# A nanobody against a Microgenomates plasmid stabilization protein

The surface covered by the nanobody combined helical segments with a short stretch of strand near the target's N-terminus. It was rich in acidic side chains, with hydrophobic ones among them. The target was a plasmid stabilization system protein from the Microgenomates group, or possibly one domain of it.

Target sequence: MSFEIKYENKNKRDEFDSVLAQFSEDVQERAIKHLSETPHSARKIGQIRKYNLPNAHRIVYTIPKVAKDAQRIVNIVGAGNHAYYLRLLKKYA

Starting nanobody: QVQLVESGGALVQPGGSLRLSCAASGFTVSEYGMRWYRQAPGKEREWVAGMFPSPNLTSYEDSVKGRFTISRDDARNTVYLQMNSLKPEDTAVYYCNVFERYHYWGQGTQVTVSS

Predicted starting complex, target first:
């Protein structure tokens, strides 16, 4: 069973794309595999989860509950550096 | 229903060029992260090139930079991989893939670079 990636809105998709594109293909591939295959392996912090990228960047997401037999999803809340992550924690903590 | 059909693979000599096509149906390619992968016999599938919808960013695996170009034709709902200066190590089955639906894979198209 795999997860599909969704975004809270267009701005969050644009932020995610811009952040992820800064990194090498290997880094991007590992992030994609995490989000698609094992997003629950990241510990929950309040309402969110994070996946660490190099240079203190992070992808921040939620895993919403879906109906039985519905496609599982990962909802991207944002991505950014350490300062961005701290601001997100205040919002979701 | 989502469908990805790769085509354009062929046998070419080293130094040659090919353009691969990924015809998509069931979704709009300009709204999703589109990527090319390849898999040589006995090796793991590896990322080759990617194209994000916004802000239209592209990225390439180091060994293909300067030789391969990912592009898209929104009117045809098709993604391309232009491959120039081909080398024997580029021999593989090439796949396109949707970033947001990572586990969906087509049959791919075979590229063979041989003297």
């Amino acid at each position: 069973m795999s997860f599909e990636i969704k975004y809270e809105n267009k701005n969050k998709r644009d932020e995610f794309d811009s952040v992820l594109a800064q990194f090498s293909e290997d880094v991007q591939e590992r992030a994609i595999k995490h989000l698609s295959e094992t997003p629950h392996s990241a510990r929950k912090i309040g309402q969110i989860r994070k996946y660490n990228l190099p240079n203190a960047h992070r992808i921040v997401y939620t895993i919403p509950k879906v109906a039985k037999d519905a496609q599982r999803i990962v909802n991207i809340v944002g991505a950014g550096n350490h300062a961005y992550y701290l601001r997100l924690l205040k919002k979701y903590a | 229903q989502v469908q990805l059909v790769e085509s354009g693979g062929a046998l070419v000599q080293p130094g040659g060029s090919l353009r691969l096509s990924c015809a998509a149906s069931g979704f709009t390619v300009s709204e999703y992260g589109m990527r090319w992968y390849r898999q040589a016999p006995g090796k793991e599938r590896e990322w080759v090139a990617g194209m994000f919808p916004s802000p239209n960013l592209t990225s390439y695996e180091d060994s293909v930079k300067g030789r391969f170009t990912i592009s898209r034709d929104d009117a045809r709902n098709t993604v391309y991989l232009q491959m120039n200066s081909l080398k024997p190590e580029d021999t593989a089955v090439y796949y396109c893939n949707v970033f947001e639906r990572y586990h969906y894979w087509g049959q791919g198209t075979q590229v063979t670079v041989s003297s």

All structures and outcomes described here were computed, not measured. Numbering runs sequentially along each chain, without an antibody scheme. Each candidate was made by mutating the running best, initially the starting nanobody, and was compared with it.

## Glu31Tyr

Glu31 in CDR1 formed a backbone hydrogen bond with target Arg13. With tyrosine in its place, predicted affinity decreased sharply, and no reliable pose emerged. A backbone bond could in principle survive this mutation, so added bulk or the loss of negative charge near the arginine may have been responsible.

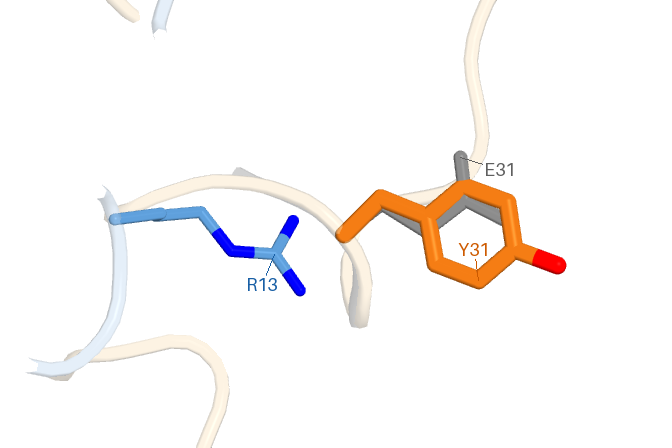
Glu31Tyr beside target Arg13, with the old side chain gray, the new one orange and target residues blue, as in all close-ups. Each close-up shows one of several predicted models, with close polar atoms joined by dashes; the discussion ignores those that don't recur across predictions.

## Phe52Val, Pro55Phe, Ser59Ala and Phe99Trp

In CDR2, Phe52 lay against target Asp17, Leu20 and Ala21, Pro55 had no stable contact, and Ser59 grazed Gln28. Phe99 in CDR3 met target Ile5, Phe16, Leu20 and Ile32. The candidate ranked far lower and could not be placed confidently. Shrinking one aromatic residue while enlarging the other may have spoiled the hydrophobic fit, although no mutation was isolated.

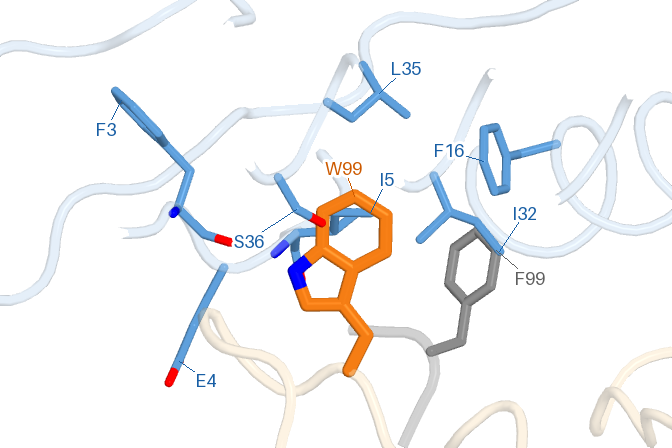
Phe99Trp among target Ile5, Phe16, Ile32 and Leu35.

## Ser54Gly

Ser54 in CDR2 was hydrogen-bonded to target Asp14. Changing it to glycine brought a large decrease in predicted affinity and left the pose uncertain. Glycine offers no side chain to the target and may also have loosened the loop.

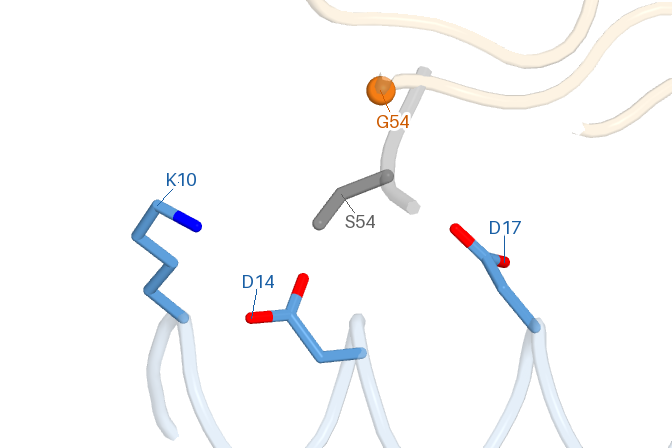
Ser54Gly near target Lys10, Asp14 and Asp17.

## Ser54Lys, Leu57Tyr, Phe99Ala and His103Tyr

Besides Ser54 and Phe99, this candidate altered Leu57 in CDR2, which rested on target Asp17, and His103 in CDR3, which touched Ser2 and Ser36 and hydrogen-bonded to Glu37. It ranked much lower, with no dependable pose. Alanine at 99 plausibly left the hydrophobic patch uncovered, but the other mutations could have contributed.

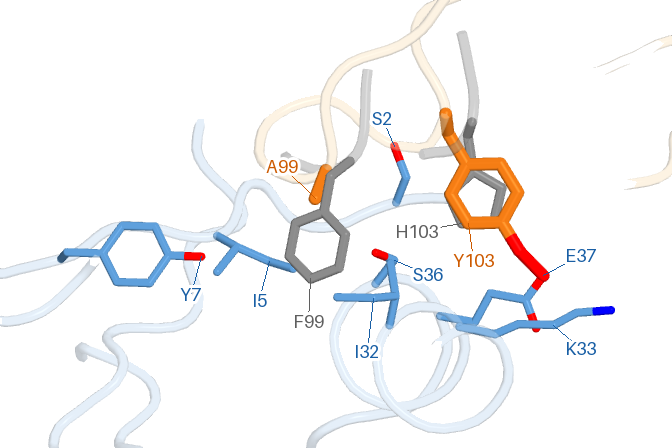
Phe99Ala and His103Tyr with target Ser2, Ile5, Ile32, Ser36 and Glu37.

## Ser54Asp, Glu100Val, Arg101Ser and His103Asn

Glu100 in CDR3 paired backbone to backbone with target Ile5, lay against that residue and Tyr7, and hydrogen-bonded to Tyr7. Arg101 formed a salt bridge with target Glu4. When both were replaced along with Ser54 and His103, predicted affinity decreased steeply. No convincing complex was modelled, perhaps because several polar contacts were disturbed at once.

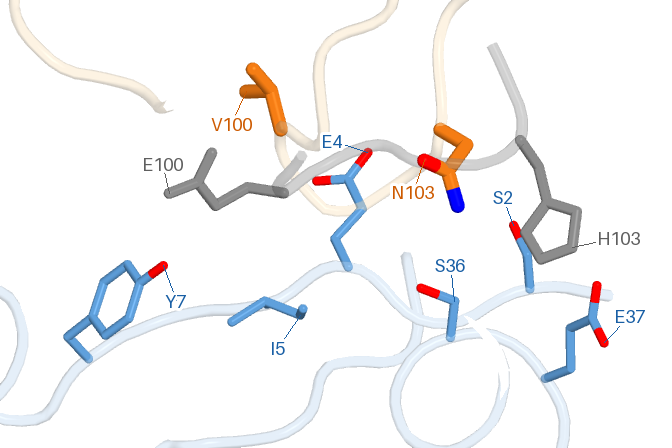
Glu100Val and His103Asn near target Ser2, Ile5, Tyr7 and Glu37.

## Ser54Glu

Glutamate replaced the serine bonded to target Asp14. This candidate ranked far below the running best and lacked a settled pose. Repulsion from target Asp14 and Asp17 was a likely cause.

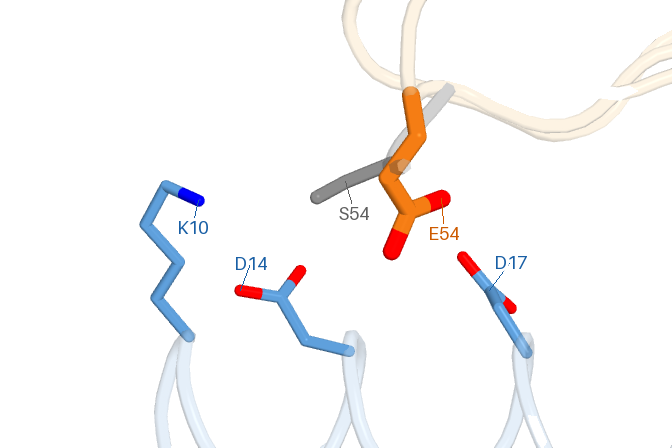
Ser54Glu near target Lys10, Asp14 and Asp17.

## Phe52Ile

Isoleucine replaced the ring covering target Asp17, Leu20 and Ala21. Predicted affinity decreased. The nanobody adopted a different pose, with Ile52 against target Ala93 at the C-terminus, suggesting that a smaller, branched side chain could not hold the original helical site.

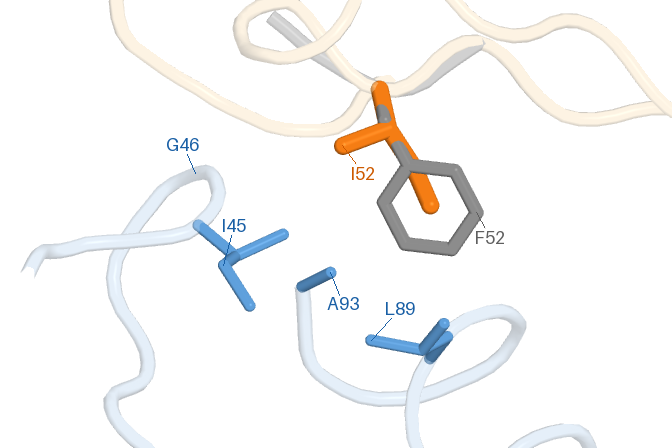
Phe52Ile with target Ile45, Gly46, Leu89 and Ala93.

## Tyr102Asp

Tyr102 in CDR3 hydrogen-bonded to target Glu29 and leaned on Ile32 and Lys33. The aspartate candidate ranked much lower and had no trustworthy placement. It probably sacrificed nonpolar contact while bringing negative charge to an acidic surface.

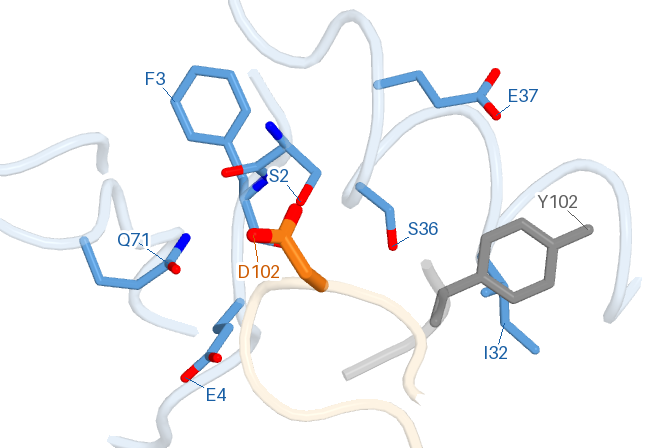
Tyr102Asp near target Glu4, Ile32, Ser36 and Glu37.

## Ser54Asp

The serine facing target Asp14 was changed to aspartate, this time alone. A large decrease in predicted affinity followed, without a credible pose. As with glutamate, like charges probably clashed, and this mutation could by itself have accounted for the earlier combination's result.

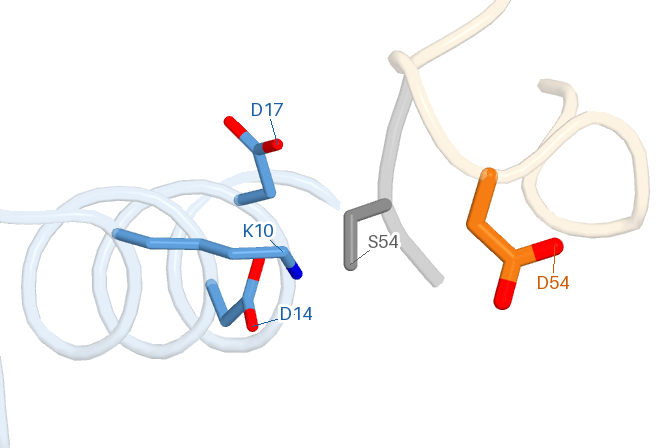
Ser54Asp near target Lys10, Asp14 and Asp17.

## Phe99Leu

Leucine replaced the ring that touched target Ile5, Phe16, Leu20 and Ile32. Predicted affinity increased, and the candidate became the running best. Leu99 lay against target Glu29 and Ile32, while binder Phe52 gained contact with target Gln28. A smaller but still hydrophobic residue may have let the surfaces settle together more comfortably.

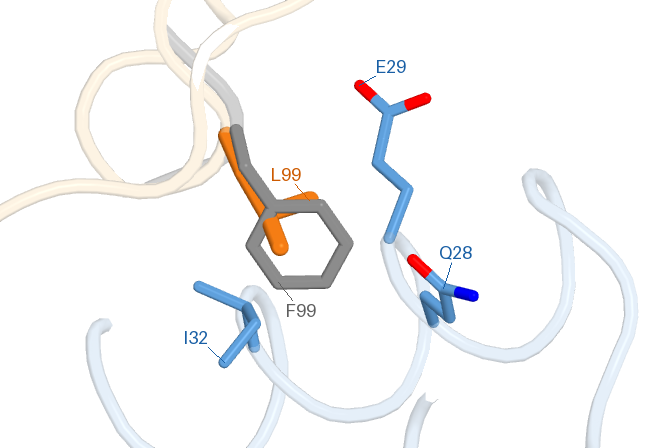
Phe99Leu beside target Gln28, Glu29 and Ile32.

## Gly33Pro, Leu57Lys, Leu99Phe and His103Val

Gly33 in CDR1 only brushed target Arg13, while Leu57 met Asp17, Leu99 met Glu29 and Ile32, and His103 hydrogen-bonded to Glu37. The combination ranked far lower, and its pose was unresolved. Restoring phenylalanine undid the preceding gain, but the starting design had bound the site in the model with that residue, so the other mutations probably contributed.

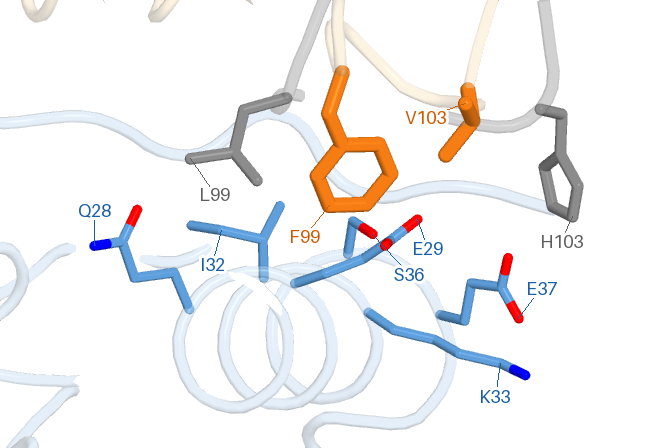
Leu99Phe and His103Val near target Glu29, Ile32, Ser36 and Glu37.

## Ser54Ile

In the running best, Ser54 now made only marginal contact with target Asp14. The isoleucine candidate ranked higher and was carried forward. Ile54 packed against Asp14, suggesting that an uncharged side chain with more surface served better than a marginal polar contact.

The pose also shifted, complicating that reading. Binder framework Tyr37 regained its packing and hydrogen bond with target Glu29, and binder Asp62 approached the like-charged target Glu25. Binder Phe52 lost target Gln28, Leu99 lost Glu29, and Glu100 lost a salt bridge to Arg13.

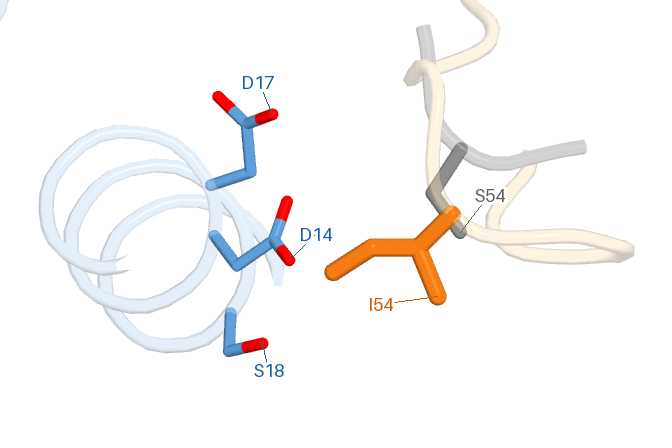
Ser54Ile beside target Asp14, Asp17 and Ser18.

## Tyr102Asp in the Ile54 and Leu99 background

Tyr102 now lay along target Glu29, Ile32, Lys33 and Ser36, still hydrogen-bonded to Glu29. Aspartate again decreased predicted affinity greatly and gave no reliable pose. The repetition supported the inference that a short, acidic side chain suited this helix poorly.

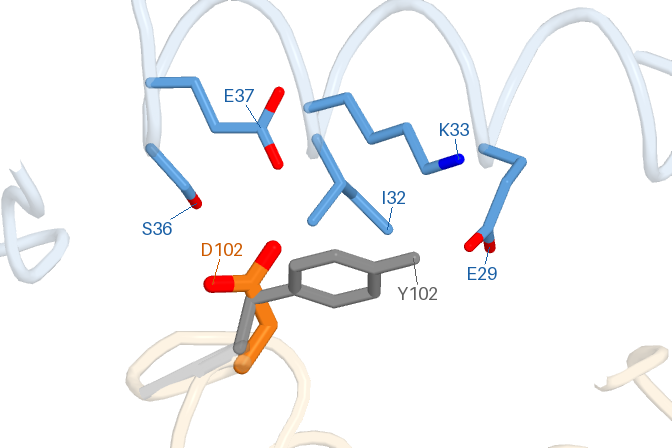
Tyr102Asp with target Glu29, Ile32, Lys33, Ser36 and Glu37.

## Phe52Trp, Leu57Gly, Arg101Lys and Tyr102Ser

Phe52 covered target Asp17, Leu20 and Ala21, and Leu57 touched Ala21. Arg101 bridged to target Glu4 but sat near the like-charged Lys6, while Tyr102 lay along the helix around Ile32. Mutating them together ranked the candidate much lower, with no confident placement. Glycine and serine removed packing surface and tryptophan may have crowded its site, but their effects could not be separated.

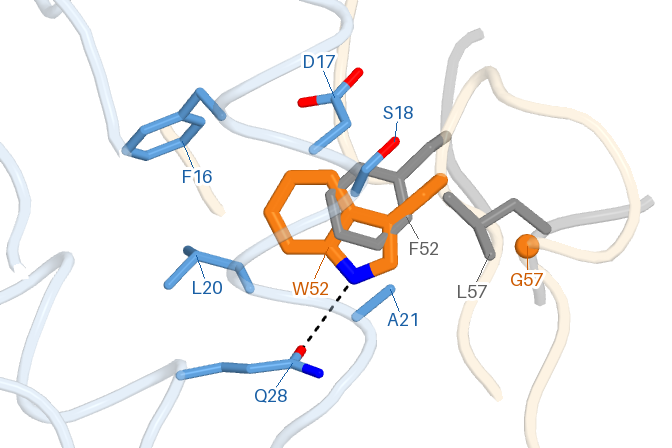
Phe52Trp and Leu57Gly near target Asp17, Leu20, Ala21 and Gln28.

## Pro53Ala, Thr58Ile, Arg101Met and Tyr102Pro

In CDR2, Pro53 rested on target Arg13 and Thr58 had no stable contact. Arg101 held its salt bridge to target Glu4, and Tyr102 its hydrogen bond to Glu29. Predicted affinity increased, making this candidate the running best.

Ala53 still touched Arg13, and Ile58 made no lasting contact. Met101 packed on Glu4 without the salt bridge or the repulsion from Lys6, and Pro102 lay against Ile32 and Ser36. Elsewhere, binder Arg35 gained a hydrogen bond to target Gln28, Ile54 reached Asp17, Asp62 was no longer close to Glu25, and His103 lost its hydrogen bond to Glu37. Reduced repulsion and a stiffer CDR3 may have helped, though no single mutation could be credited.

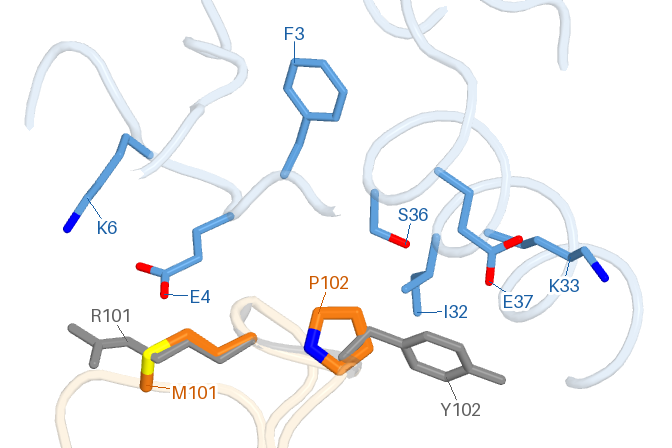
Tyr102Pro and Arg101Met with target Glu4, Lys6, Ile32 and Ser36.

## Arg35Asn, Ala53Ile, Ile54Met and Pro102Ser

Arg35 in CDR1 bonded to target Gln28 and formed a salt bridge with Glu29. Ala53 touched target Arg13, Ile54 covered Asp14 and Asp17, and Pro102 met Ile32 and Ser36. The candidate ranked far lower and found no dependable pose. Losing the salt bridge was one plausible cause, alongside altered packing in CDR2 and CDR3.

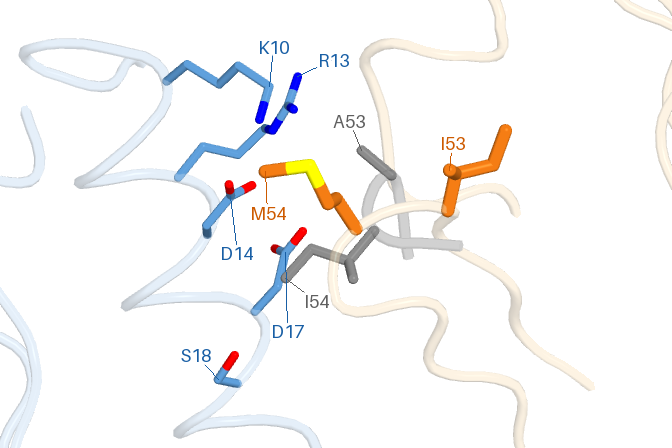
Ile54Met and Ala53Ile near target Arg13, Asp14 and Asp17.

## Leu57Ile, Glu100Asn, Met101Phe and His103Asp

Leu57 rested on target Asp17 and Ala21, and Glu100 held Ile5 and Tyr7 while lying near the like-charged Asp17. Met101 touched target Glu4, and His103 contacted Ser2, Glu37 and the backbone of Ser36. Predicted affinity decreased sharply.

Asn100 kept the strand contacts and added a hydrogen bond to the Ile5 backbone, and Phe101 still met Glu4. Ile57, however, only skimmed Ala21, and Asp103 bonded to Ser2 while losing Ser36 and Glu37. Poorer packing and an acid near Glu37 may have mattered, but the contacts did not fully explain so large a decrease.

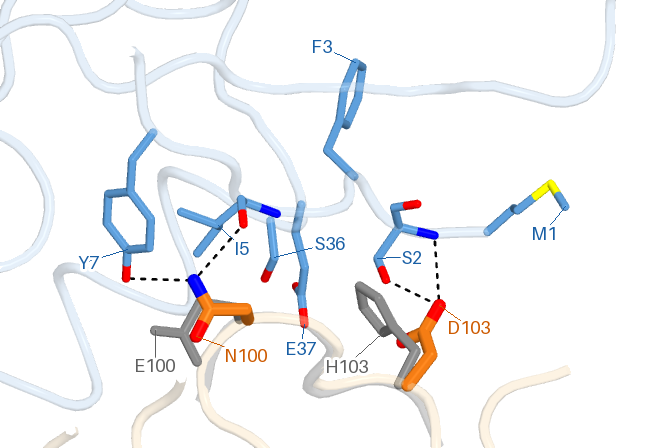
Glu100Asn and His103Asp with target Ser2, Ile5, Tyr7 and Glu37.

## Phe52Leu

Leucine replaced a ring that now spanned target Asp17, Leu20, Ala21 and Gln28. The candidate ranked much lower, and its pose was uncertain. Together with the isoleucine result, this suggested that the site needed the breadth of the ring as well as its hydrophobicity.

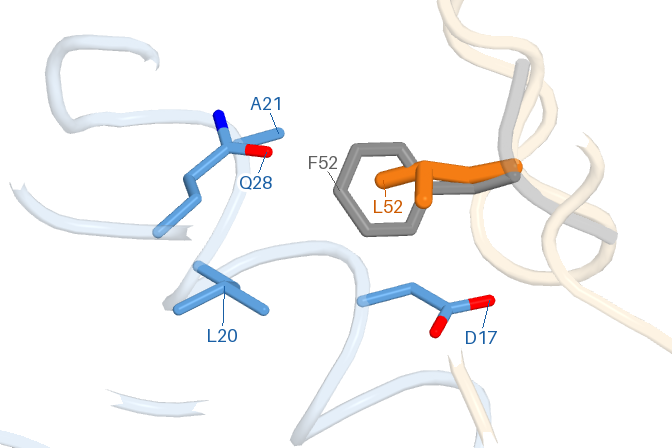
Phe52Leu beside target Asp17, Leu20, Ala21 and Gln28.

## The resulting design and the target's preferences

The best design overall carried Pro53Ala, Ser54Ile, Thr58Ile, Phe99Leu, Arg101Met and Tyr102Pro. It ranked far higher than the starting nanobody, and its interface was predicted with confidence.

Final nanobody: QVQLVESGGALVQPGGSLRLSCAASGFTVSEYGMRWYRQAPGKEREWVAGMFAIPNLISYEDSVKGRFTISRDDARNTVYLQMNSLKPEDTAVYYCNVLEMPHYWGQGTQVTVSS

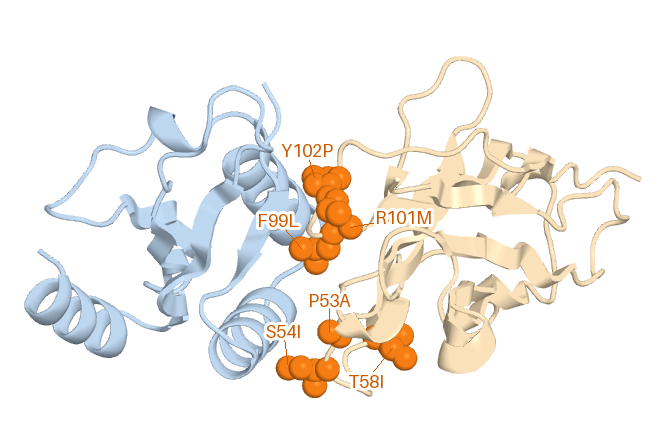
The final complex, with the target pale blue, the binder pale orange and side chains differing from the start shown as orange spheres.

The predictions favored uncharged packing against this acidic target. The best-supported choices in the binder were phenylalanine at 52 over target Leu20 and Ala21, isoleucine at 54 against Asp14 and Asp17, and leucine at 99, which finally met Phe16 and Ile32. Alanine at 53, methionine at 101 and proline at 102 were favored only as part of a group, although they showed that the original salt bridge at 101 and hydrogen bond at 102 were dispensable.

Polar contacts framed this packing: binder Glu31 with target Arg13, Arg35 and Tyr37 with target Glu29, and the backbone of residue 100 with target Ile5. Binder Trp47, Leu57 and His103 also remained in contact, but of these retained positions only 31 was mutated alone. The predictions argued against acidic residues at 54 or 102, glycine at 54, tyrosine at 31, and smaller aliphatic replacements for the ring at 52.